# A nanobody interface with a DUF3617 protein

The target, a DUF3617 domain-containing protein from Aurantiacibacter: MDERVLIARADTLPRPQPGLYRTTNTLVSFAMADPGPADEAFARENLRTGIESQGEHCITAAQAARGYRPMLEAMNEDQCRFDRFDVDGERAAAEIDCGQQGAATMQIAMTMTARATSSRMESRVVQTGPDVPGQRLELVRLTESERIGECPAPAPPQAAAPG

The starting binder, a nanobody (VHH): QVQLVEYGGGSVQAGGYLRLSCVASGSSISSLAVGWYRQAPGKERELVASISSDGSTNYADSVKGRFTISRDNAKNTVYLQMNSLKPEDTAVYYCAALDVGKLVLFYWGQGTQVTVSS

This is the structural model for those sequences.
Amino acid sequence: MDERVLIARADTLPRPQPGLYRTTNTLVSFAMADPGPADEAFARENLRTGIESQGEHCITAAQAARGYRPMLEAMNEDQCRFDRFDVDGERAAAEIDCGQQGAATMQIAMTMTARATSSRMESRVVQTGPDVPGQRLELVRLTESERIGECPAPAPPQAAAPG
Amino acid sequence: QVQLVEYGGGSVQAGGYLRLSCVASGSSISSLAVGWYRQAPGKERELVASISSDGSTNYADSVKGRFTISRDNAKNTVYLQMNSLKPEDTAVYYCAALDVGKLVLFYWGQGTQVTVSS
Repeated sequence: MDERVLIARADTLPRPQPGLYRTTNTLVSFAMADPGPADEAFARENLRTGIESQGEHCITAAQAARGYRPMLEAMNEDQCRFDRFDVDGERAAAEIDCGQQGAATMQIAMTMTARATSSRMESRVVQTGPDVPGQRLELVRLTESERIGECPAPAPPQAAAPG
Repeated sequence: QVQLVEYGGGSVQAGGYLRLSCVASGSSISSLAVGWYRQAPGKERELVASISSDGSTNYADSVKGRFTISRDNAKNTVYLQMNSLKPEDTAVYYCAALDVGKLVLFYWGQGTQVTVSS
């Protein structure tokens, strides 16, 4: 899909209101086709600790103005191609093929609801190839963000200068 | 695409030491979780040490106090320092990485032999 079309469609999604956000990432499910016990334990534990998180971050006006363009640019750098990207109001759905130049390929199915003060994105990732344990793994990730207030003020300067 | 290559294997006497290196290319290791596995002939592969993307470490009971995993982001390398080596540490050692950033990919190195003699 032409990048200019992708950007034009992404720009129709509601942009986040600037502010302090709480973001939660959840590993909804994880499966490997034929794992050894050590492979499954390593992957499951590190996927959970690496994916599952809860944190707070500030979205500035400059960041909010960029919308979802940074996500599209990151996918292009990872040799990914959108096979489908549909936007209807607050909702988006995508099918992305990160076809490979080596031992593994990855396919992503994504759905998203984007509102001014919240968002919810579900991603199903399937990775296949001879270097992947069991030659196939699949996971479902859920990312939820919610505006919880204003960004923190910068720390005041130390007793330095007279007015 | 991430590629991993192990270095530092070899033969050593019991009580000796080795340092294994897992050198990554194609991506920064700062976004990777890395594990060191070993597999001895006729045995299942086991995880001996891991380091998460945030720097947290974990060790198998059989190697605690003897092995240390560490990360050098500037050299894009994860190390396994193996001290007080025993004959039962003899195995092929593999590094594995899991990209826990935006895109999740699982990668393996080809392995390096470690042999510990009595």

The site joined a helical stretch of the target, bearing Phe42, Ala43, Asn46, Leu47 and Gly50, to strands bearing Met106, Gln127, Leu139 and Arg141 and a loop around Pro133. The nanobody's CDR3 reached all three regions. Binder Ala33 in CDR1, Ser50 in CDR2 and framework Leu47 met the helix, while framework Trp108 lay against the loop. Numbering is sequential along each chain and follows no antibody scheme.

All structures and outcomes here came from computation, and no affinity was measured. In each round a script made replacements in the template, the best design so far.

## CDR1, CDR2 and CDR3 around target Phe42

In round 1, Val34Leu + Ser52His + Gly101Arg ranked lower than the starting design and was discarded. Binder Val34 and Ser52 had only grazed target Phe42 and Asn46, respectively, and Gly101 had no consistent partner. All three side chains grew, but the variant could not be placed reliably on the target, so contacts offered no explanation.

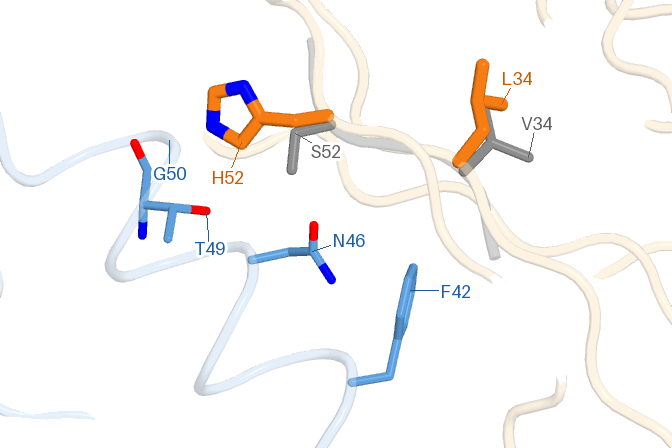
Ser52His and Val34Leu, with the variant laid onto the earlier design's pose, near target Phe42, Asn46, Thr49 and Gly50 (old side chains gray, new ones orange, target residues blue). Only one of the repeated predictions is pictured each time, with dashes for its possible hydrogen bonds; the description keeps to bonds found in a majority of the models.

Phe106Trp, in round 2, was predicted to be beneficial and entered the template. In CDR3, Phe106 had rested against target Phe42, Ala43, Pro133 and Leu137, with a backbone hydrogen bond to Gln127. Tryptophan kept the first three partners. The bond to Gln127 passed to binder Val104, and binder Leu105 lost its contact with that glutamine. The broader indole ring may have better filled the nonpolar space between helix and loop.

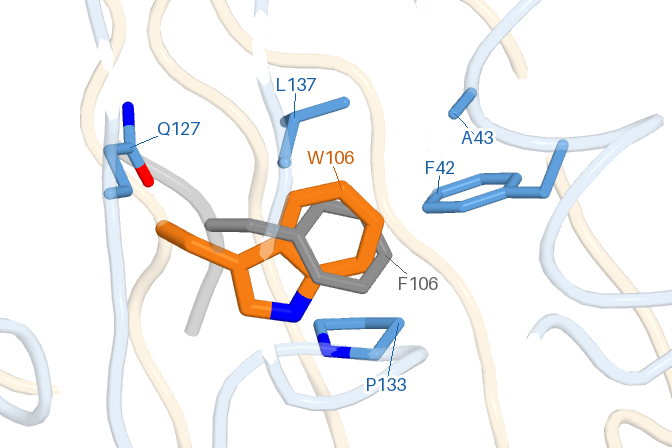
Phe106Trp among target Phe42, Ala43, Gln127, Pro133 and Leu137.

Round 3 combined Gly35Ala + Leu98Asn + Gly101Gln, which came out far behind in the prediction and was dropped. In the template, Gly35 lay at the edge of target Phe42, Leu98 contacted target Leu47, and the Gly101 backbone bonded to target Arg141. The variant had no dependable binding orientation. A polar amide would be a poor substitute for leucine in a hydrophobic contact, but the three effects could not be separated.

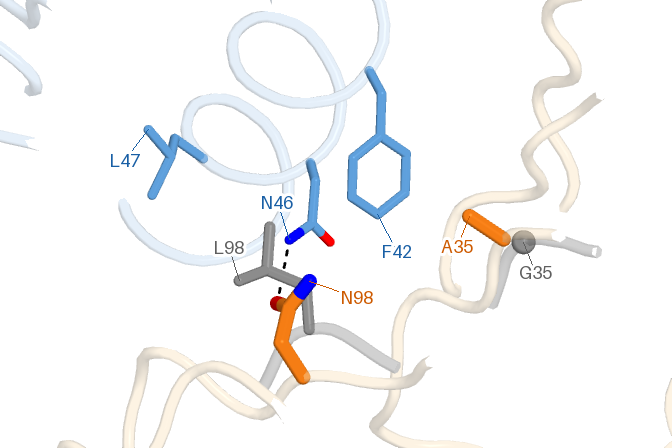
Leu98Asn and Gly35Ala with target Phe42, Asn46 and Leu47.

With Val104Asn in round 4, predicted binding was weaker, and valine stayed. This CDR3 residue had nestled against target Leu47 and Leu139 while its backbone bonded to Gln127. Asparagine lost all of this and merely brushed target Met106, and the neighbouring binder leucines changed partners. A site between two target leucines probably offered little compensation for stripping water from an amide.

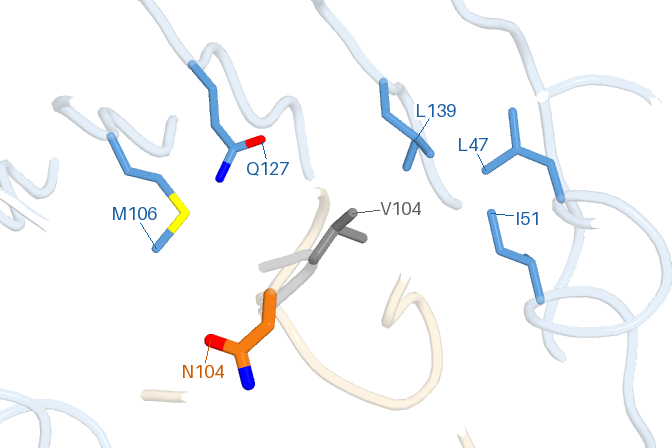
Val104Asn among target Leu47, Met106, Gln127 and Leu139.

Ser50Val ranked lower in round 5 and was not kept. Both side chains at this CDR2 position touched target Phe42. With valine, binder Ala33 lost that ring, framework Tyr37 gained it along with target Ala38, and binder Gln1 reached target Gly102. The branched side chain may have shifted how the nanobody sat around the phenylalanine.

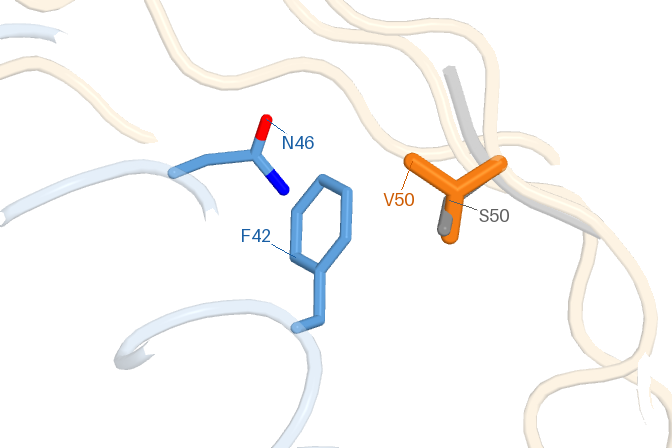
Ser50Val beside target Phe42 and Asn46.

In round 6, Leu98Lys was predicted to be strongly deleterious, leaving the template unchanged. Binder Leu98 had lain against target Leu47, whereas the lysine variant yielded no trustworthy model of the complex. Here position 98 changed alone, and the cost of placing a charge in hydrophobic surroundings was a plausible cause.

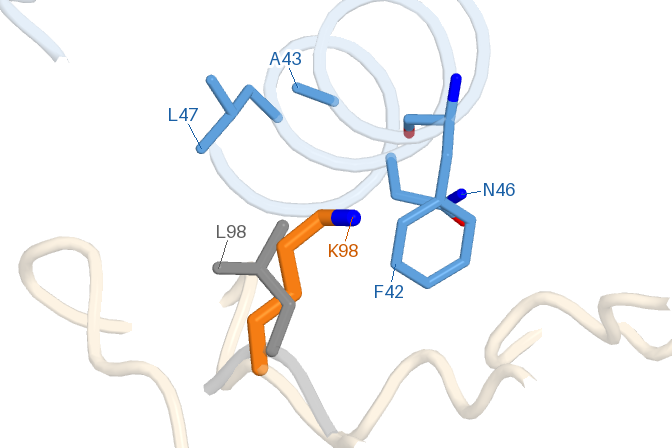
Leu98Lys, laid onto the earlier design's pose, with target Phe42, Ala43, Asn46 and Leu47.

## Along the helix to target Glu45 and Thr49

Round 7 introduced Ala33Gly + Ser53Ile + Val100Thr, which was predicted to bind better and became the template. Binder Ser53 had scarcely reached the helix, but Ile53 leaned on target Thr49 and made a backbone hydrogen bond to Asn46. Binder Gly33 largely gave up alanine's contacts with target Phe42 and Asn46, while Thr100 kept valine's partners, target Leu47 and Gly50.

Elsewhere, CDR3 gained contacts with target Cys80 and Val132 but lost others, including a backbone bond to Arg141, and binder Asp54 came near target Glu45. Removing a methyl group and adding a nonpolar side chain may have let CDR2 settle against the helix, although no single replacement could be credited.

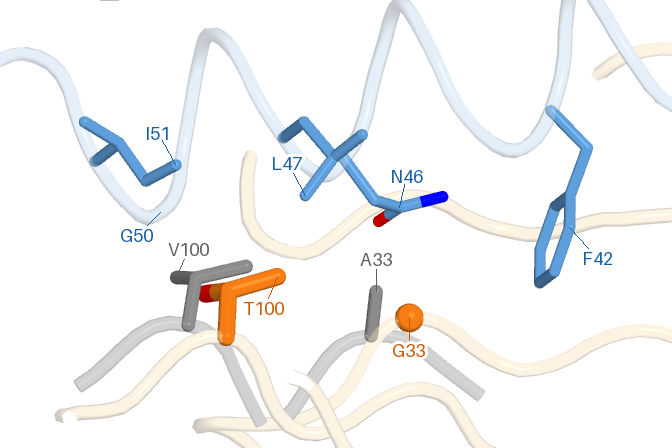
Val100Thr and Ala33Gly with target Phe42, Asn46, Leu47 and Gly50.

Ser50Arg + Ser52Ala + Asp54Val ranked far lower in round 8 and was set aside. Binder Arg50 kept serine's contact with target Phe42 and added Ala41. Ala52 pressed more closely on target Glu45, and Val54 exchanged aspartate's proximity to that acid for contact with target Thr49. These apparently favorable contacts did not explain the result, though a long, charged arginine may have been hard to accommodate beside Phe42.

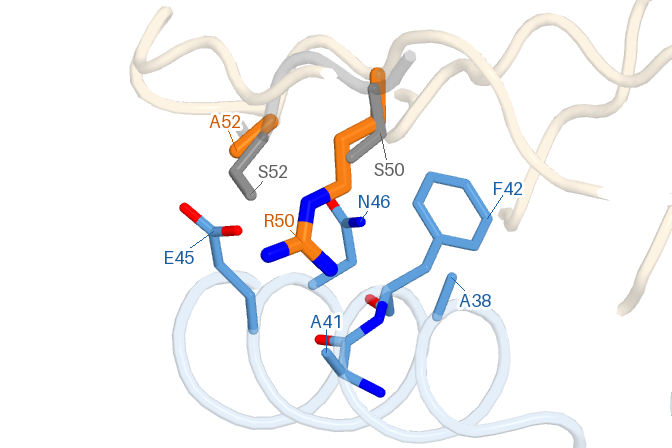
Ser50Arg and Ser52Ala with target Ala38, Ala41, Phe42, Glu45 and Asn46.

In round 9, Ser52Asp + Ser56Gly + Leu98Phe gave much weaker predicted binding and was rejected. Both binder serines had skimmed target Glu45, and Leu98 in this template touched target Phe42. No reliable placement emerged for the variant. Repulsion between Asp52 and the glutamate, or crowding by the rigid ring at position 98, remained conjectures.

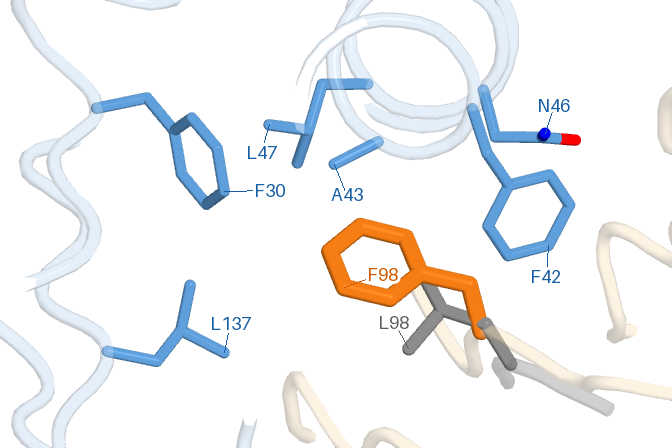
Leu98Phe with target Phe30, Phe42, Ala43, Asn46, Leu47 and Leu137.

Gly35Leu + Ser52Asp + Leu105Val, in round 10, was predicted to bind far worse and was not retained. Binder Gly35 had bordered target Phe42, whereas Leu35 lightly touched Asn46. Position 52 moved from the edge of target Glu45 onto Thr49, and binder Ile53 lost its bond to Asn46. Val105 kept leucine's contact with target Gln101. The pattern suggested displacement along the helix, without identifying the replacement responsible.

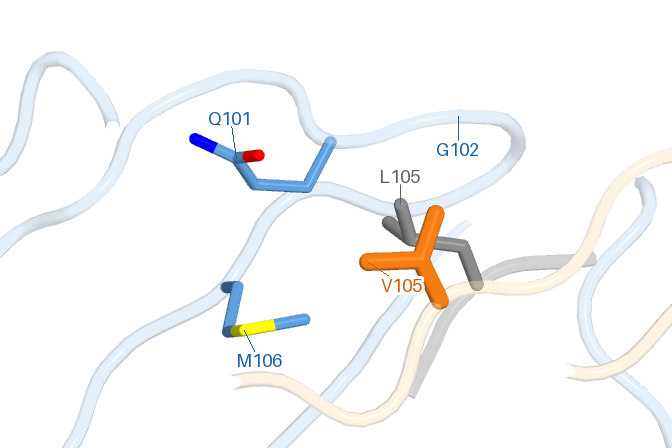
Leu105Val near target Gln101, Gly102 and Met106.

Round 11 tested Gly35Asn alone, and it came out far behind in the prediction, so glycine remained. Asparagine made fuller contact with target Phe42 than glycine had, and binder Leu105 gained target Met106. Added contact was thus no guide to the outcome. The value of this CDR1 glycine may have lain in the room it left for the target's ring.

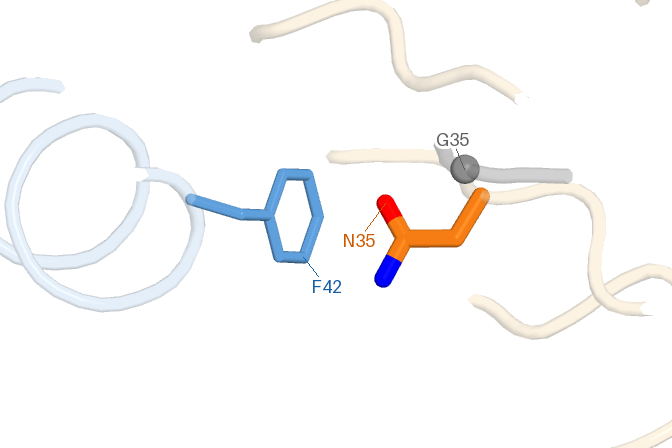
Gly35Asn beside target Phe42.

Asp54Gly was predicted to be neutral in round 12, and the template kept its aspartate. Glycine removed the negative charge near target Glu45 and only brushed Thr49. Framework Arg45 gained a hydrogen bond to the backbone of target Pro130, while binder Leu103 lost target Cys80. The neighbouring carboxylates may have cost little, perhaps because water screened them.

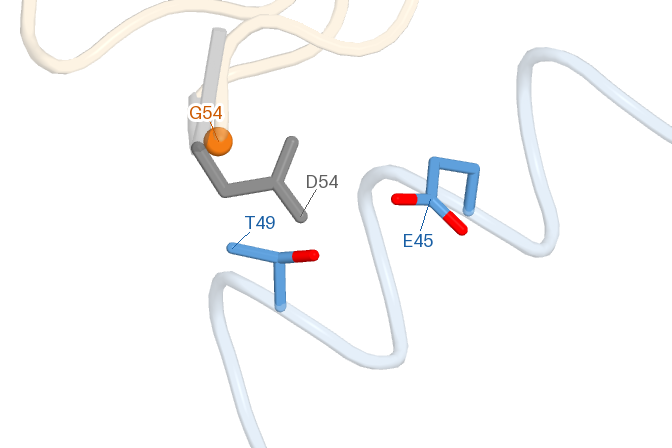
Asp54Gly near target Glu45 and Thr49.

In round 13, Gly35Gln ranked far lower and was discarded. Glutamine lay against target Phe42, which glycine had hardly touched. Binder Leu98 regained target Leu47, but Trp106 lost target Val132. Alanine and leucine in combinations, and both amides alone, had now accompanied large setbacks, consistent with little room for a side chain at position 35.

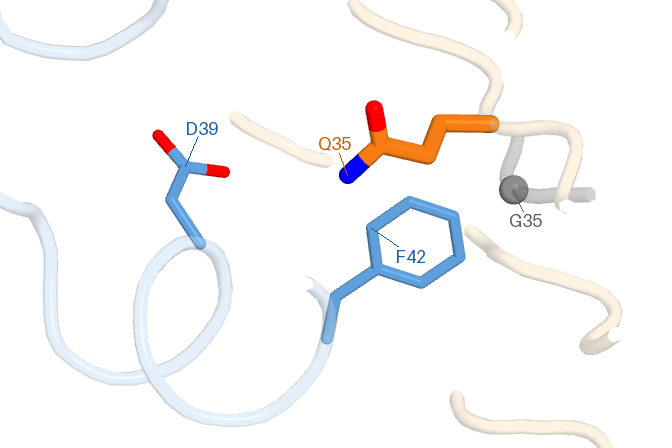
Gly35Gln with target Asp39 and Phe42.

## The flanks of the site, from target Asp78 to Glu45

Leu105Arg, in round 14, came out ahead in the prediction and was carried forward. This CDR3 leucine had rested on target Gln101, whereas arginine hydrogen-bonded to the backbone of target Asp78. Framework Arg45 also bonded to the backbone of target Pro130, and binder Leu103 lost target Cys80. Arginine's reach and hydrogen-bond donors probably suited this polar patch. Although Asp78 is acidic, the modelled interaction was not a salt bridge.

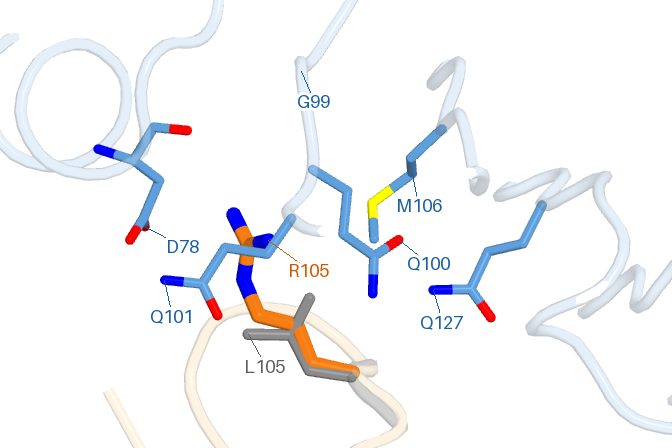
Leu105Arg among target Asp78, Gln101, Met106 and Gln127.

With Ser56Gly in round 15, predicted binding was about the same, and serine was retained. It had made only glancing contact with target Glu45, and glycine had no persistent partner. This CDR2 side chain appeared to contribute little.

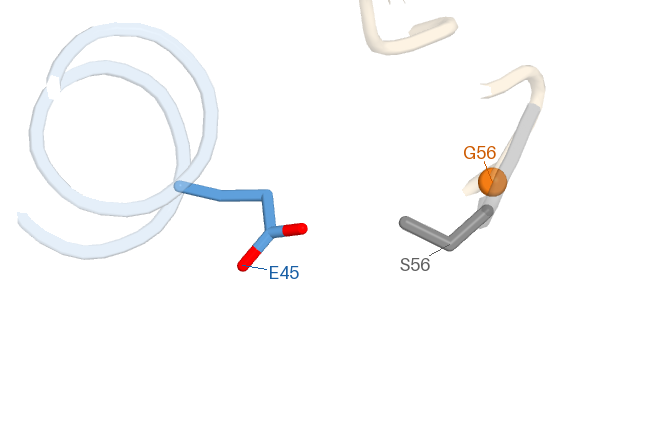
Ser56Gly near target Glu45.

Ile53His was predicted to be deleterious in round 16, so isoleucine stayed. Histidine touched target Asn46 and Gly50 and hydrogen-bonded to Thr49, but gave up isoleucine's packing against Thr49 and its backbone bond to Asn46. The bond from binder Arg45 to target Pro130 also disappeared, while binder Leu98 regained target Leu47. The new polar contact apparently did not repay these losses.

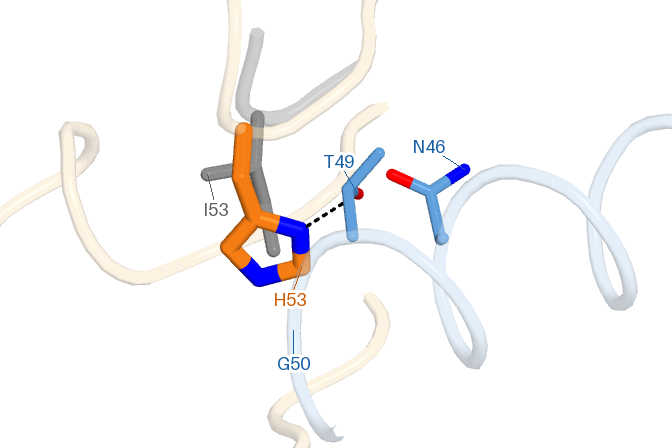
Ile53His with target Asn46, Thr49 and Gly50.

In round 17, Ser52Lys + Gly101Ala + Trp106Phe was predicted to bind worse and was not adopted. Binder Lys52 turned serine's contact with target Glu45 into a salt bridge and also reached Asn46. Ala101 lost glycine's faint contact with target Arg141. Phe106 kept target Pro133 but exchanged Phe42 and Val132 for Leu137, and binder Arg45 and Arg105 lost their bonds to the target backbone. A cost from removing tryptophan would agree with round 2, although the other replacements may have contributed.

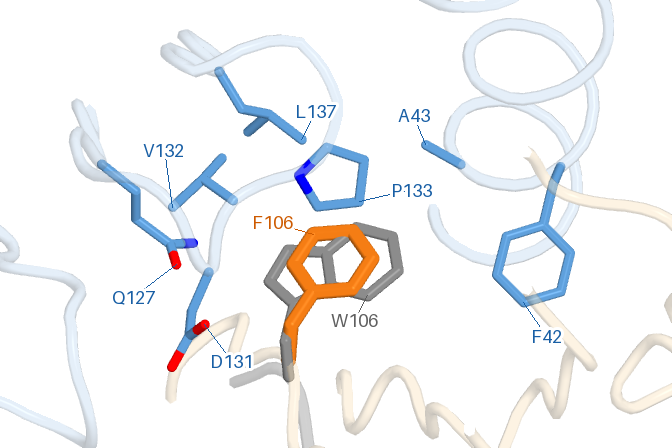
Trp106Phe among target Phe42, Val132, Pro133 and Leu137.

## The assembled interface

The best design was the template from round 14: QVQLVEYGGGSVQAGGYLRLSCVASGSSISSLGVGWYRQAPGKERELVASISIDGSTNYADSVKGRFTISRDNAKNTVYLQMNSLKPEDTAVYYCAALDTGKLVRWYWGQGTQVTVSS

It carried Ala33Gly + Ser53Ile + Val100Thr + Leu105Arg + Phe106Trp and ranked far higher than the start. Its interface was predicted with moderate confidence.

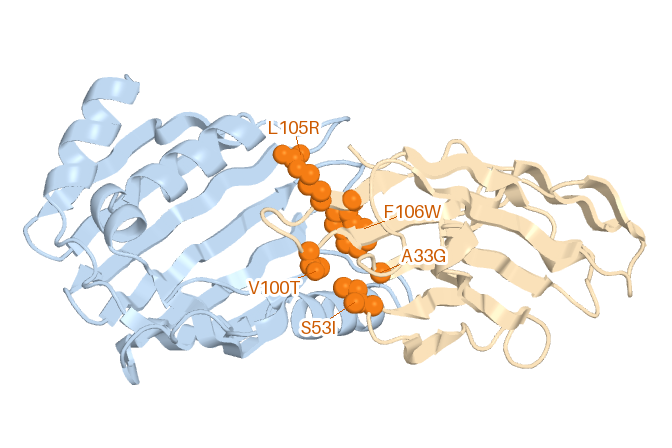
The whole final complex, with the target pale blue, the binder pale orange and the side chains that differ from the start as orange spheres.

The predictions favored a binder that left room for target Phe42, with glycine at binder position 35 and a small serine at 50. In CDR3 they favored hydrophobic residues: Leu98 near the helix, Val104 against target Leu47 and Leu139, and Trp106 spanning target Phe42, Val132 and Pro133. Around this core they preferred Arg105, reaching the backbone of target Asp78, and Ile53, lying on target Thr49 with its backbone bonded to Asn46. Binder Gly33 and Thr100 arrived with Ile53, so their separate worth remained unknown, while positions 54 and 56 each tolerated glycine.

The predictions disfavored side chains at binder position 35, valine at 50, histidine at 53, lysine at 98 and asparagine at 104. Other replacements at 50 and 98, and all those at 52 and 101, also ranked lower but were tested only in combinations. Overall, predicted binding was strongest when the core stayed nonpolar and uncrowded and new hydrogen bonds formed at its margins.